Q: What is the target?

A: It is LolB from an unclassified Mesosutterella, a protein that inserts lipoproteins into the bacterial outer membrane. The site lies mostly across its strands.

Q: The target sequence is: MKRRFFLAAAFASLLAGCSALRPPDGERVQRQIEGRFSISVESGGDSRSDRGSFAWTEAEGWQRLDIGHPLAGTLMRLTIYPGRAVFEDGGGKKLEGRSAQALMAEYLGFDFPIAAFRSLLEANAATADSLELQGWDVSVVQRTSQGLPQLVRLRKEPSGGSPLIRATLFIDSRHGYAR

The starting design, a 74-residue minibinder, is: MSYRELYELLKEAEKNGGNYLEVVEKFFEKYGVNSEEFAKLAELLEQVAKENKEEFPDELLILLEPAIEKYDNQ

The predicted pose of the binder on its target:
């Protein structure tokens, strides 16, 4: 019984994947960044850490950040349109708002500069290896042969009751970027 | 030297609450660090382990996975 339902679920996943690749207006995926990450969040005597994968997709008219986990599948999806954003988690919770950054912060409990960080990941070798982005200390530890960030460490110091947050990103691949 | 061996030693330390800084230090002491790439990775792994004395940092695994993929399969 359950084994047959798993196969049906796999087929449903394939159909959902096809729908994700056909945006309205005939839009196509233009660029994508994929990688893996670790994150630790420390507040008071409590500490929590996790690791997973991410995909940042850019198409004409929208962007999307997908966060996955090997054991739990897709944990969250943030779709960004001009003037609005839609957040979804793996349990079917859905939130809408005008700002992707604010919507993500409301869900996560801390602020993350999505647009600024995306721009950093697209920056060439002229970008400094150490910088600050909206209260985040950013260190580009490794770069690709083309000078793009490949291993990035992030740190946000506690402020006003916010936790200490540390993250490390390794960029596995970029698609749609110049070679 | 094998980054997979180090990865598995670190996974064991995570499971058993072992001293992952000691694991990193002893591994590179035993096998040496004879390339610039190995030296940079060793320094970063030691830094991460020293920064995280209370709980096993998942960052150690994120750093090793690409190295395993690039070097141990070659």

Where do they meet?

A: All structures and binding outcomes here are computed predictions, not measurements. The binder's helix 4 lies against target residues including Arg36, Ser38, Arg51, Leu151 and Phe170, while helix 3 reaches target Arg153 and Arg166. Each variant is compared with its parent, the best design so far.

Q: Binder Phe38, in helix 3, has no lasting contact with the target. Is the Phe38→Glu variant going to bind worse?

A: No, it is predicted to bind better, and it becomes the parent. Glu38 makes no lasting contact either, but the binder shifts: its Glu51 gains a salt bridge to target Arg166, and its Asp58 rests against target Asp50. Extra negative charge may suit this arginine-rich site, though any benefit appears indirect.

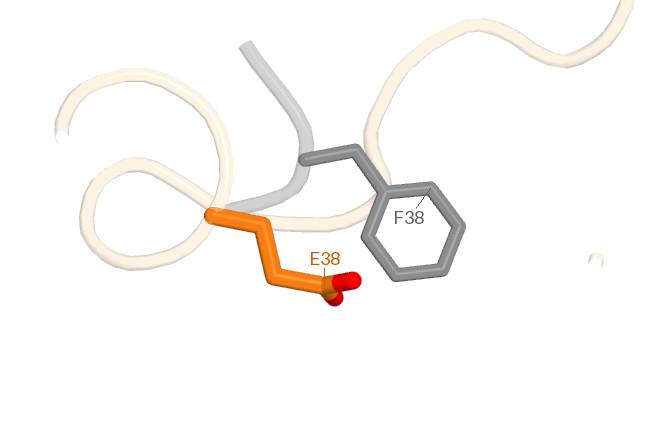
Phe38→Glu is shown with the old side chain gray and the new one orange; target residues, blue in close-ups, are too distant to appear. In every panel, a dashed line is a polar contact in that particular model; a bond that most other predictions lack is treated as absent in the text.

Q: Binder Gln47 and Val48, in helix 3, graze target Arg153, and Glu65, in helix 4, forms salt bridges with target Arg36 and Arg51. What do Gln47→Asp, Val48→Trp and Glu65→His together do to affinity?

A: They sharply reduce predicted affinity, so the parent stays. The variant cannot be placed reliably on the target. Losing Glu65's charge is a plausible cause, but this variant cannot separate the substitutions.

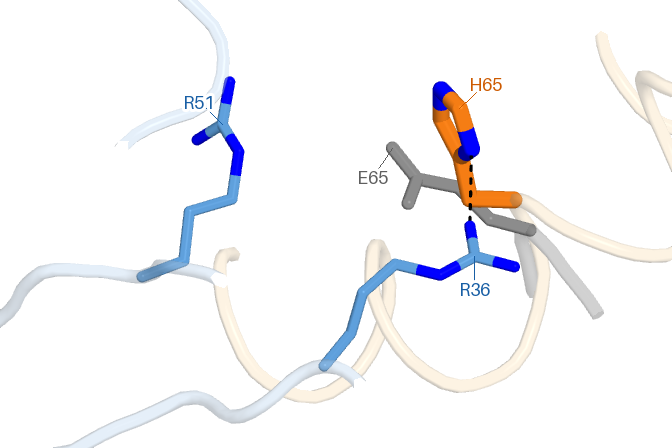
Glu65→His is shown with target Arg36 and Arg51.

Q: Is Gln47→Asp alone, replacing the side chain that grazes target Arg153, better, worse or the same as the parent?

A: About the same in the prediction, and it is not kept. The binder shifts, and Asp47 holds no persistent contact. This suggests that the preceding loss involves Trp48, His65 or the combination.

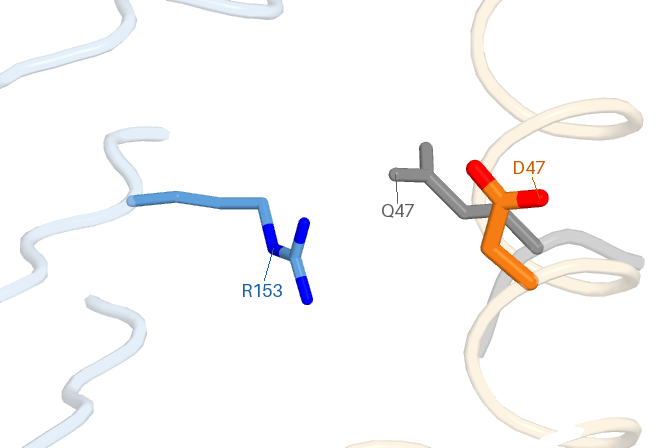
Gln47→Asp is shown with target Arg153.

Q: Binder Glu55, in a loop, just brushes target Ser47. Will Glu55→Lys bind worse?

A: No, predicted binding is about equal, and the parent stays. Lys55 finds no regular partner, which may be why reversing the charge matters little.

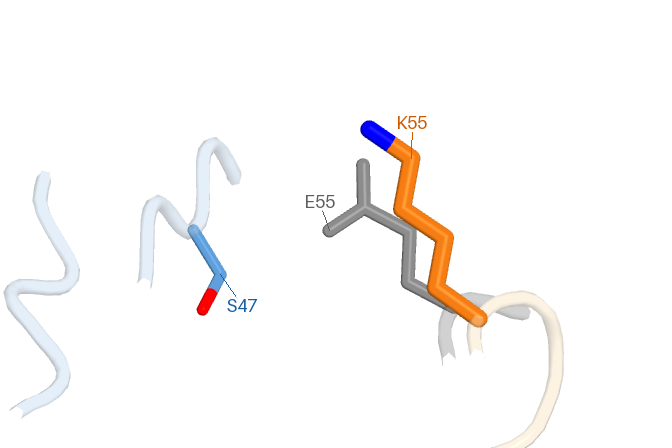
Glu55→Lys is shown with target Ser47.

Q: Binder Glu59, in helix 4, forms a salt bridge with target Arg153, and both touches and hydrogen-bonds to target Thr168. What does Glu59→Gln do to affinity?

A: It greatly reduces predicted affinity and is dropped. Gln59 instead touches and hydrogen-bonds to target Ser38. The binder shifts, its Pro66 leaving target Arg36 and its Glu51 settling against target Arg166. Glutamine has nearly glutamate's shape but no charge, so the pairing with Arg153 probably helps hold the helix in place.

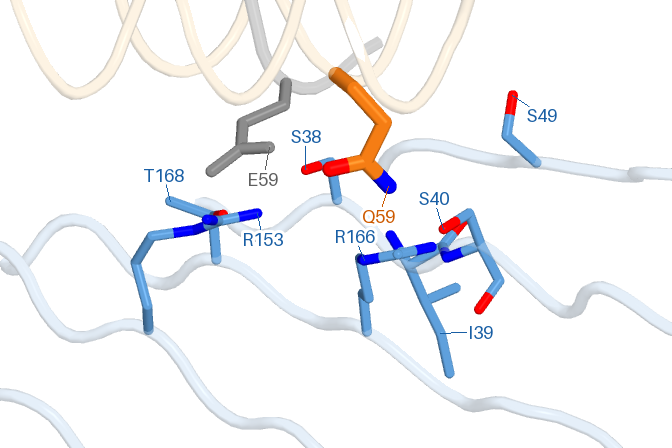
Glu59→Gln is shown with target residues including Ser38, Arg153 and Thr168.

Q: Binder Pro57, in the loop before helix 4, has no stable target contact. Is Pro57→Gly better, worse or the same?

A: Better, by prediction, and it is carried forward. Gly57 has no stable contact either, but the pose adjusts. Binder Asp58 gains a salt bridge to target Arg51, and binder Ile62 and Glu65 nestle against target Arg51 and Arg36, respectively. Binder Leu44 leaves target Arg153, and binder Glu51 loses its bridge to target Arg166. A more flexible loop may let helix 4 seat better.

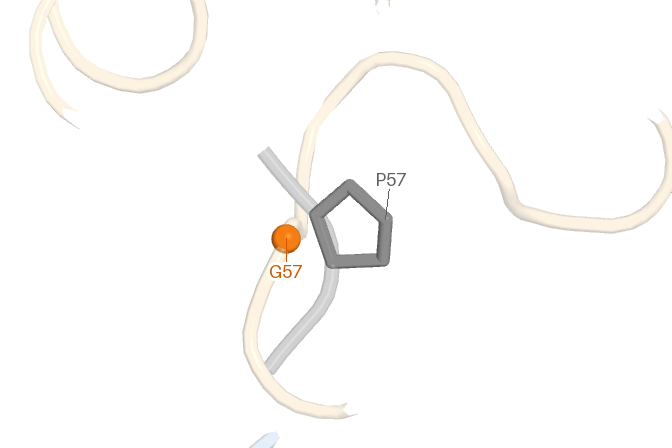
Pro57→Gly is shown with no target residue near enough to draw.

Q: Binder Ile62, in helix 4, sits against target Phe37, Ser38, Arg51 and Thr168. Is Ile62→Tyr going to bind worse?

A: Yes, the prediction is far worse, and the parent stays. In a different pose, Tyr62 touches target Arg36, Phe37, Arg51 and Phe170, and hydrogen-bonds to Arg51 and the Phe37 backbone. The ring is probably too large for isoleucine's place, and its new bonds do not appear to make up for the rearrangement.

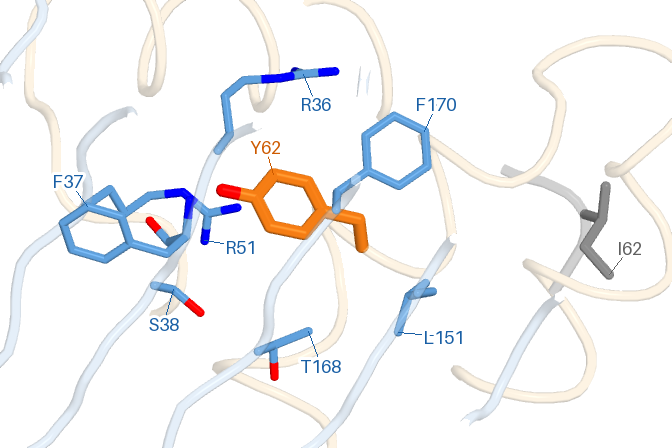
Ile62→Tyr is shown with target residues including Arg36, Phe37, Arg51 and Phe170, with the parent overlaid on the new pose.

Q: Binder Glu65 now lies against target Arg36 and forms a salt bridge with it. What does Glu65→Lys do to affinity?

A: Computed affinity falls steeply, so Glu65 stays. No dependable pose emerges. The likely cause is the loss of Arg36's acidic partner, perhaps compounded by repulsion from lysine.

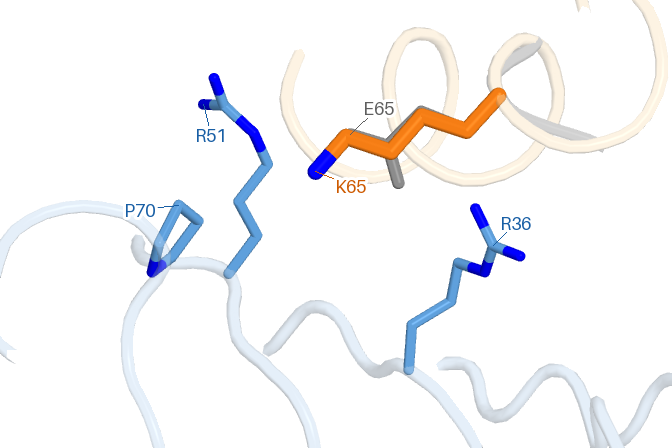
Glu65→Lys is overlaid on the parent's pose, with target Arg36, Arg51 and Pro70.

Q: Binder Glu51, in helix 3, has a salt bridge to target Arg153. Is Glu51→Asp better, worse or the same?

A: About the same as modelled, so it is not adopted. Asp51 keeps the bridge and adds a backbone hydrogen bond with target Arg166, while binder Glu55 gains one with target Lys2. Either length of acid seems to serve here.

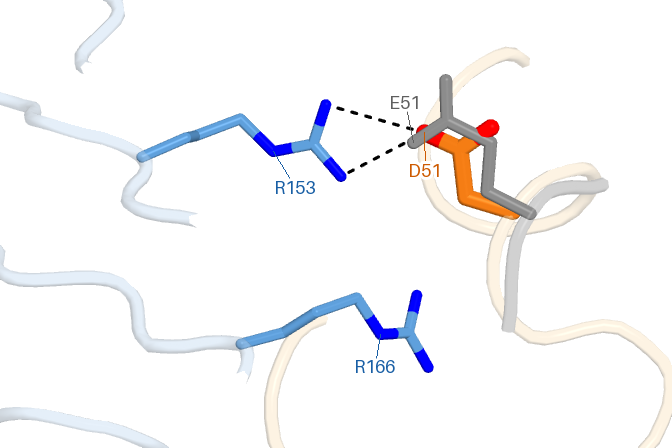
Glu51→Asp is shown with target Arg153 and Arg166.

Q: Binder Glu46, in helix 3, has no persistent contact, while Leu61 and Leu63, in helix 4, rest on target Arg51 and Leu151, respectively. Will a variant with Glu46→Lys, Leu61→Met and Leu63→Ile bind worse?

A: No, it is expected to bind better, and it becomes the parent. Lys46 has no regular partner, and Met61 and Ile63 keep their predecessors' partners. Binder Ile62 loses its packing against target Thr168, as does binder Glu65 against target Arg36, though that salt bridge survives. These contacts do not explain the gain, and no single substitution can be credited.

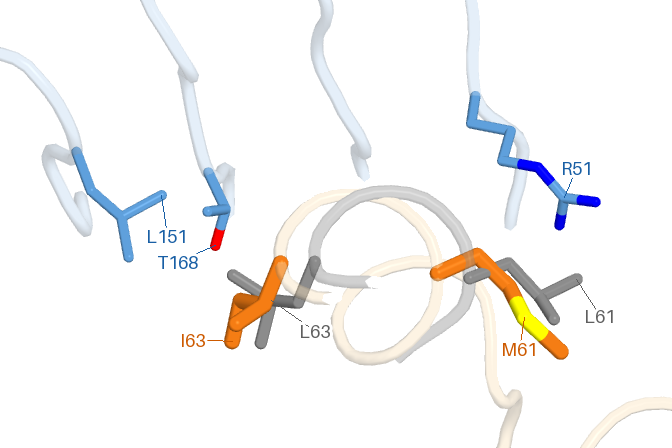
Leu63→Ile and Leu61→Met are shown with target Arg51, Leu151 and Thr168.

Q: With binder Met61 resting on target Arg51, what does Met61→Gly do to affinity?

A: It lowers predicted affinity severely, and Met61 stays. The variant's placement is uncertain. Glycine lacks the side chain that leucine or methionine lays against the arginine, and it tends to destabilize helices; either effect could contribute.

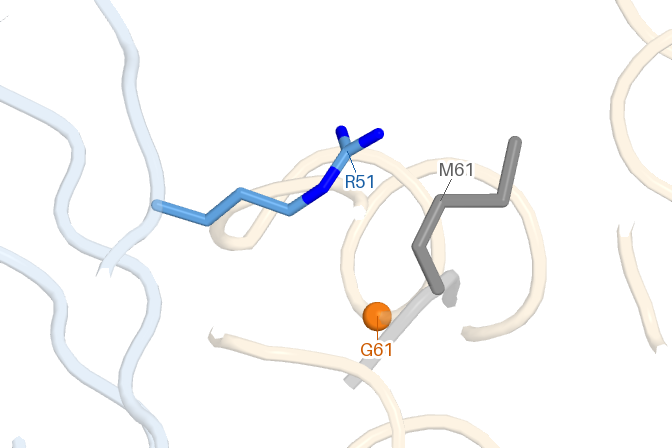
Met61→Gly is overlaid on the parent's pose, with target Arg51.

Q: Binder Phe56, in the loop, nestles among target Lys2, Arg3, Ser47, Arg48 and Ser49. Is Phe56→Asp better, worse or the same?

A: Worse in the prediction, and it is dropped. Asp56 holds no lasting contact, and as the binder shifts, its Asp58 loses its hold on target Ser49 and Asp50. Binder Tyr7 gains a hydrogen bond to target Arg51, and binder Lys40 reaches target Gln142 and the Arg143 backbone. The broad ring probably braces this end of the interface as a small acid cannot.

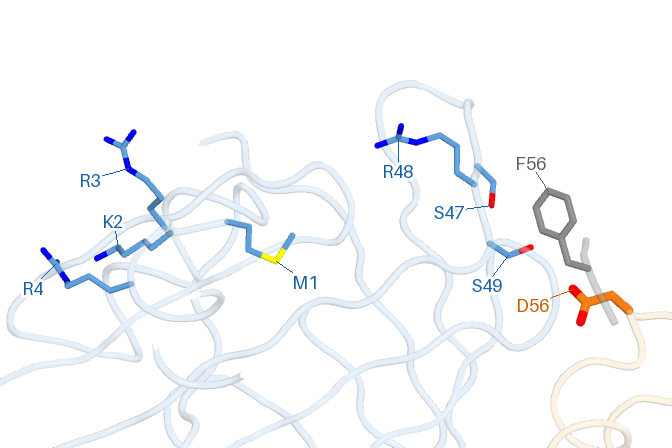
Phe56→Asp is shown with target residues including Lys2, Arg3, Ser47, Arg48 and Ser49.

Q: Binder Glu65 still pairs with target Arg36. Is Glu65→Tyr going to bind worse?

A: Yes, far worse as computed, so the parent stays. Tyr65 only skims Arg36, although binder Ile62 regains contact with target Thr168. Like lysine and histidine, tyrosine removes the negative charge, which seems to be what this position needs.

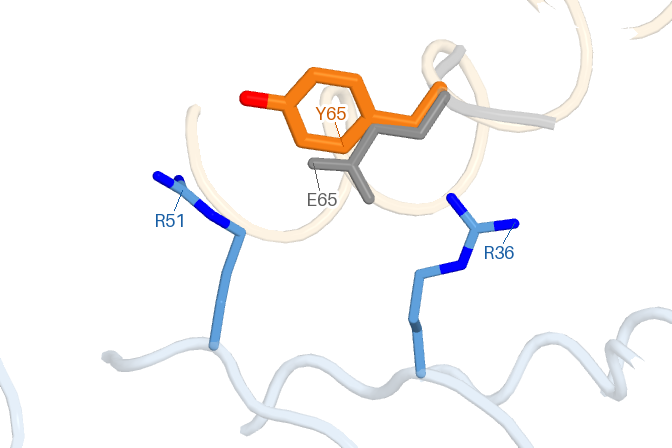
Glu65→Tyr is shown with target Arg36 and Arg51.

Q: Binder Asp72, in a loop near the chain's end, has no stable target contact. What does Asp72→Glu do to affinity?

A: It greatly reduces predicted affinity and is not kept. No trustworthy pose results, and the contacts offer no explanation for so large an effect from so mild a substitution.

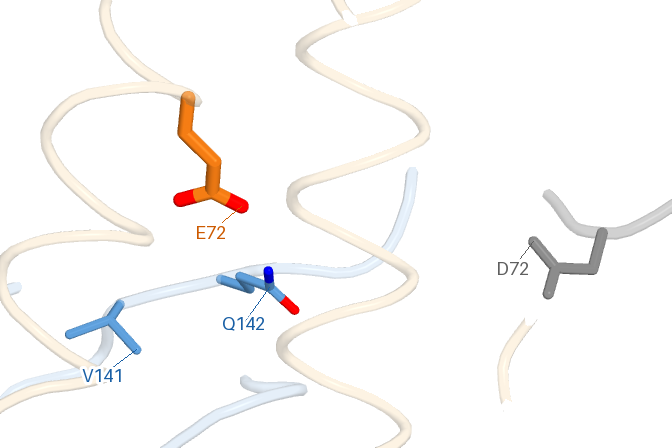
Asp72→Glu is overlaid on the parent's pose, with target Val141 and Gln142.

Q: Binder Glu54, in a loop, also lacks a regular partner. Is Glu54→Arg better, worse or the same?

A: Predicted binding is about the same, and the parent stays. Arg54 makes a backbone hydrogen bond with target Lys2, which apparently adds little.

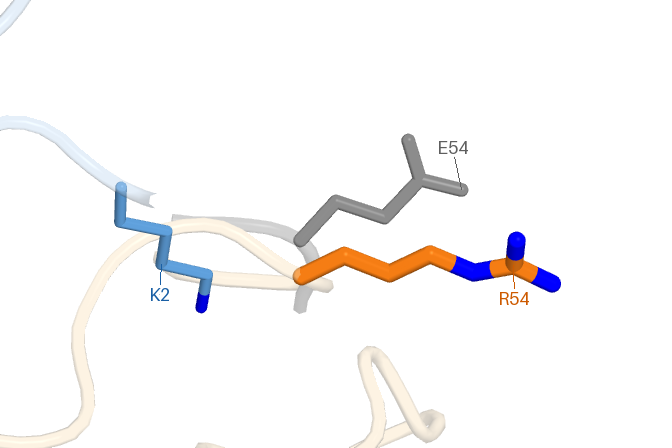
Glu54→Arg is shown with target Lys2.

Q: Binder Asp58, in helix 4, forms salt bridges with target Arg4 and Arg51. It lies along target Ser49, Asp50 and Arg51, hydrogen-bonding to Ser49 and the Asp50 backbone. Will Asp58→Asn bind worse?

A: Yes, it is predicted to, so Asp58 stays. Asn58 hydrogen-bonds to target Ser49 and Arg51 and still touches Asp50 and Arg51, but the salt bridges and backbone bond are gone. Since the shape is similar, the missing charge is the likely cause.

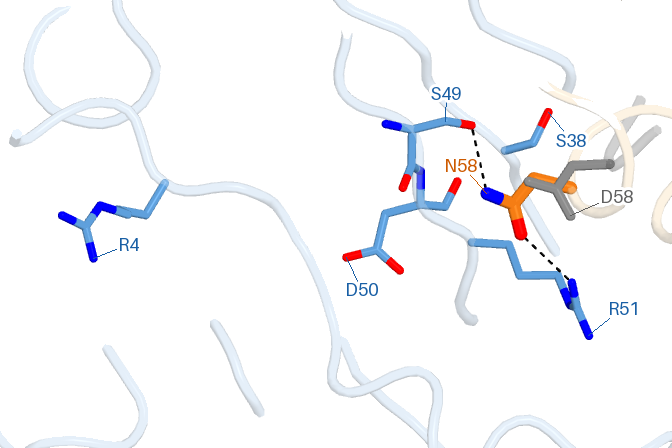
Asp58→Asn is shown with target residues including Arg4, Ser49, Asp50 and Arg51.

Q: Binder Gln47 lightly touches target Arg153. What does Gln47→Trp do to affinity?

A: It reduces modelled affinity and is dropped. Trp47 merely brushes target Val141 and Arg153. Binder Tyr7 gains a hydrogen bond and binder Glu65 a salt bridge to target Arg51, and binder Ile62 meets target Thr168, so the contacts do not explain the loss. Because aspartate is tolerated here, bulk may be the difficulty.

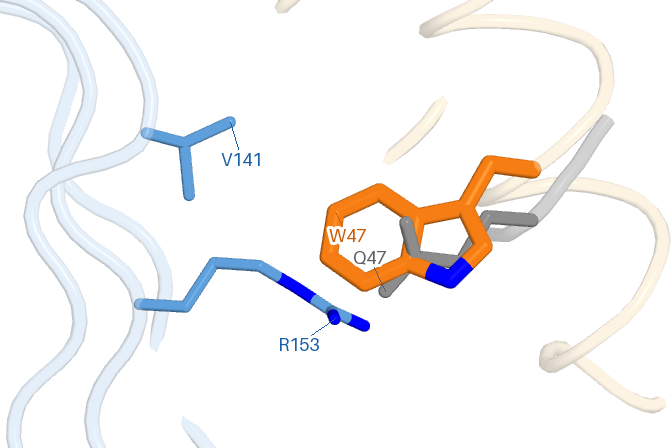
Gln47→Trp is shown with target Val141 and Arg153.

Q: Which design comes out best overall?

A: The one carrying Phe38→Glu, Glu46→Lys, Pro57→Gly, Leu61→Met and Leu63→Ile. It is predicted to bind far better than the start, with a confidently modelled interface.

Its sequence is: MSYRELYELLKEAEKNGGNYLEVVEKFFEKYGVNSEEEAKLAELLKQVAKENKEEFGDELMIILEPAIEKYDNQ

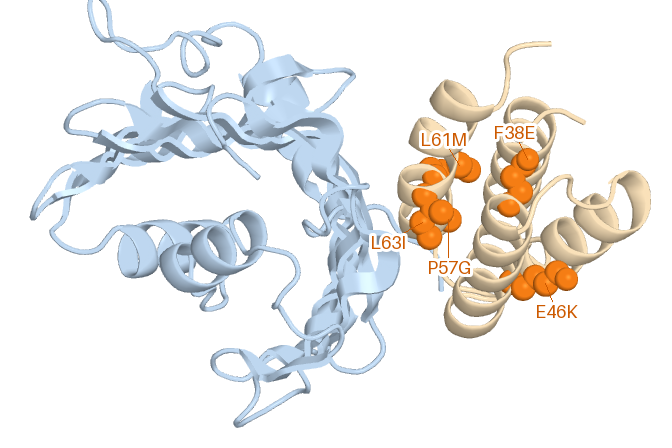
The whole final complex is shown with the target pale blue, the binder pale orange and the side chains that differ from the start as orange spheres.

Q: What does this target want from a binder?

A: The predictions favor acids facing its arginines: binder Asp58 at target Arg4 and Arg51, Glu59 at Arg153, and Glu65 at Arg36. Either acid serves at binder position 51, which also faces Arg153.

They also favor nonpolar packing among those charges: an aromatic ring at binder position 56, a side chain such as methionine at 61 against target Arg51, compact isoleucine at 62, and an aliphatic residue at 63 against target Leu151. Binder Glu38 and Gly57 seem to help indirectly, while loop positions 54 and 55 tolerate charge reversal.

The predictions disfavor removing the negative charge at binder position 58, 59 or 65, stripping the packing from 56 or 61, and placing a large ring at 47 or 62. For reasons the contacts leave open, they also favor keeping aspartate at 72.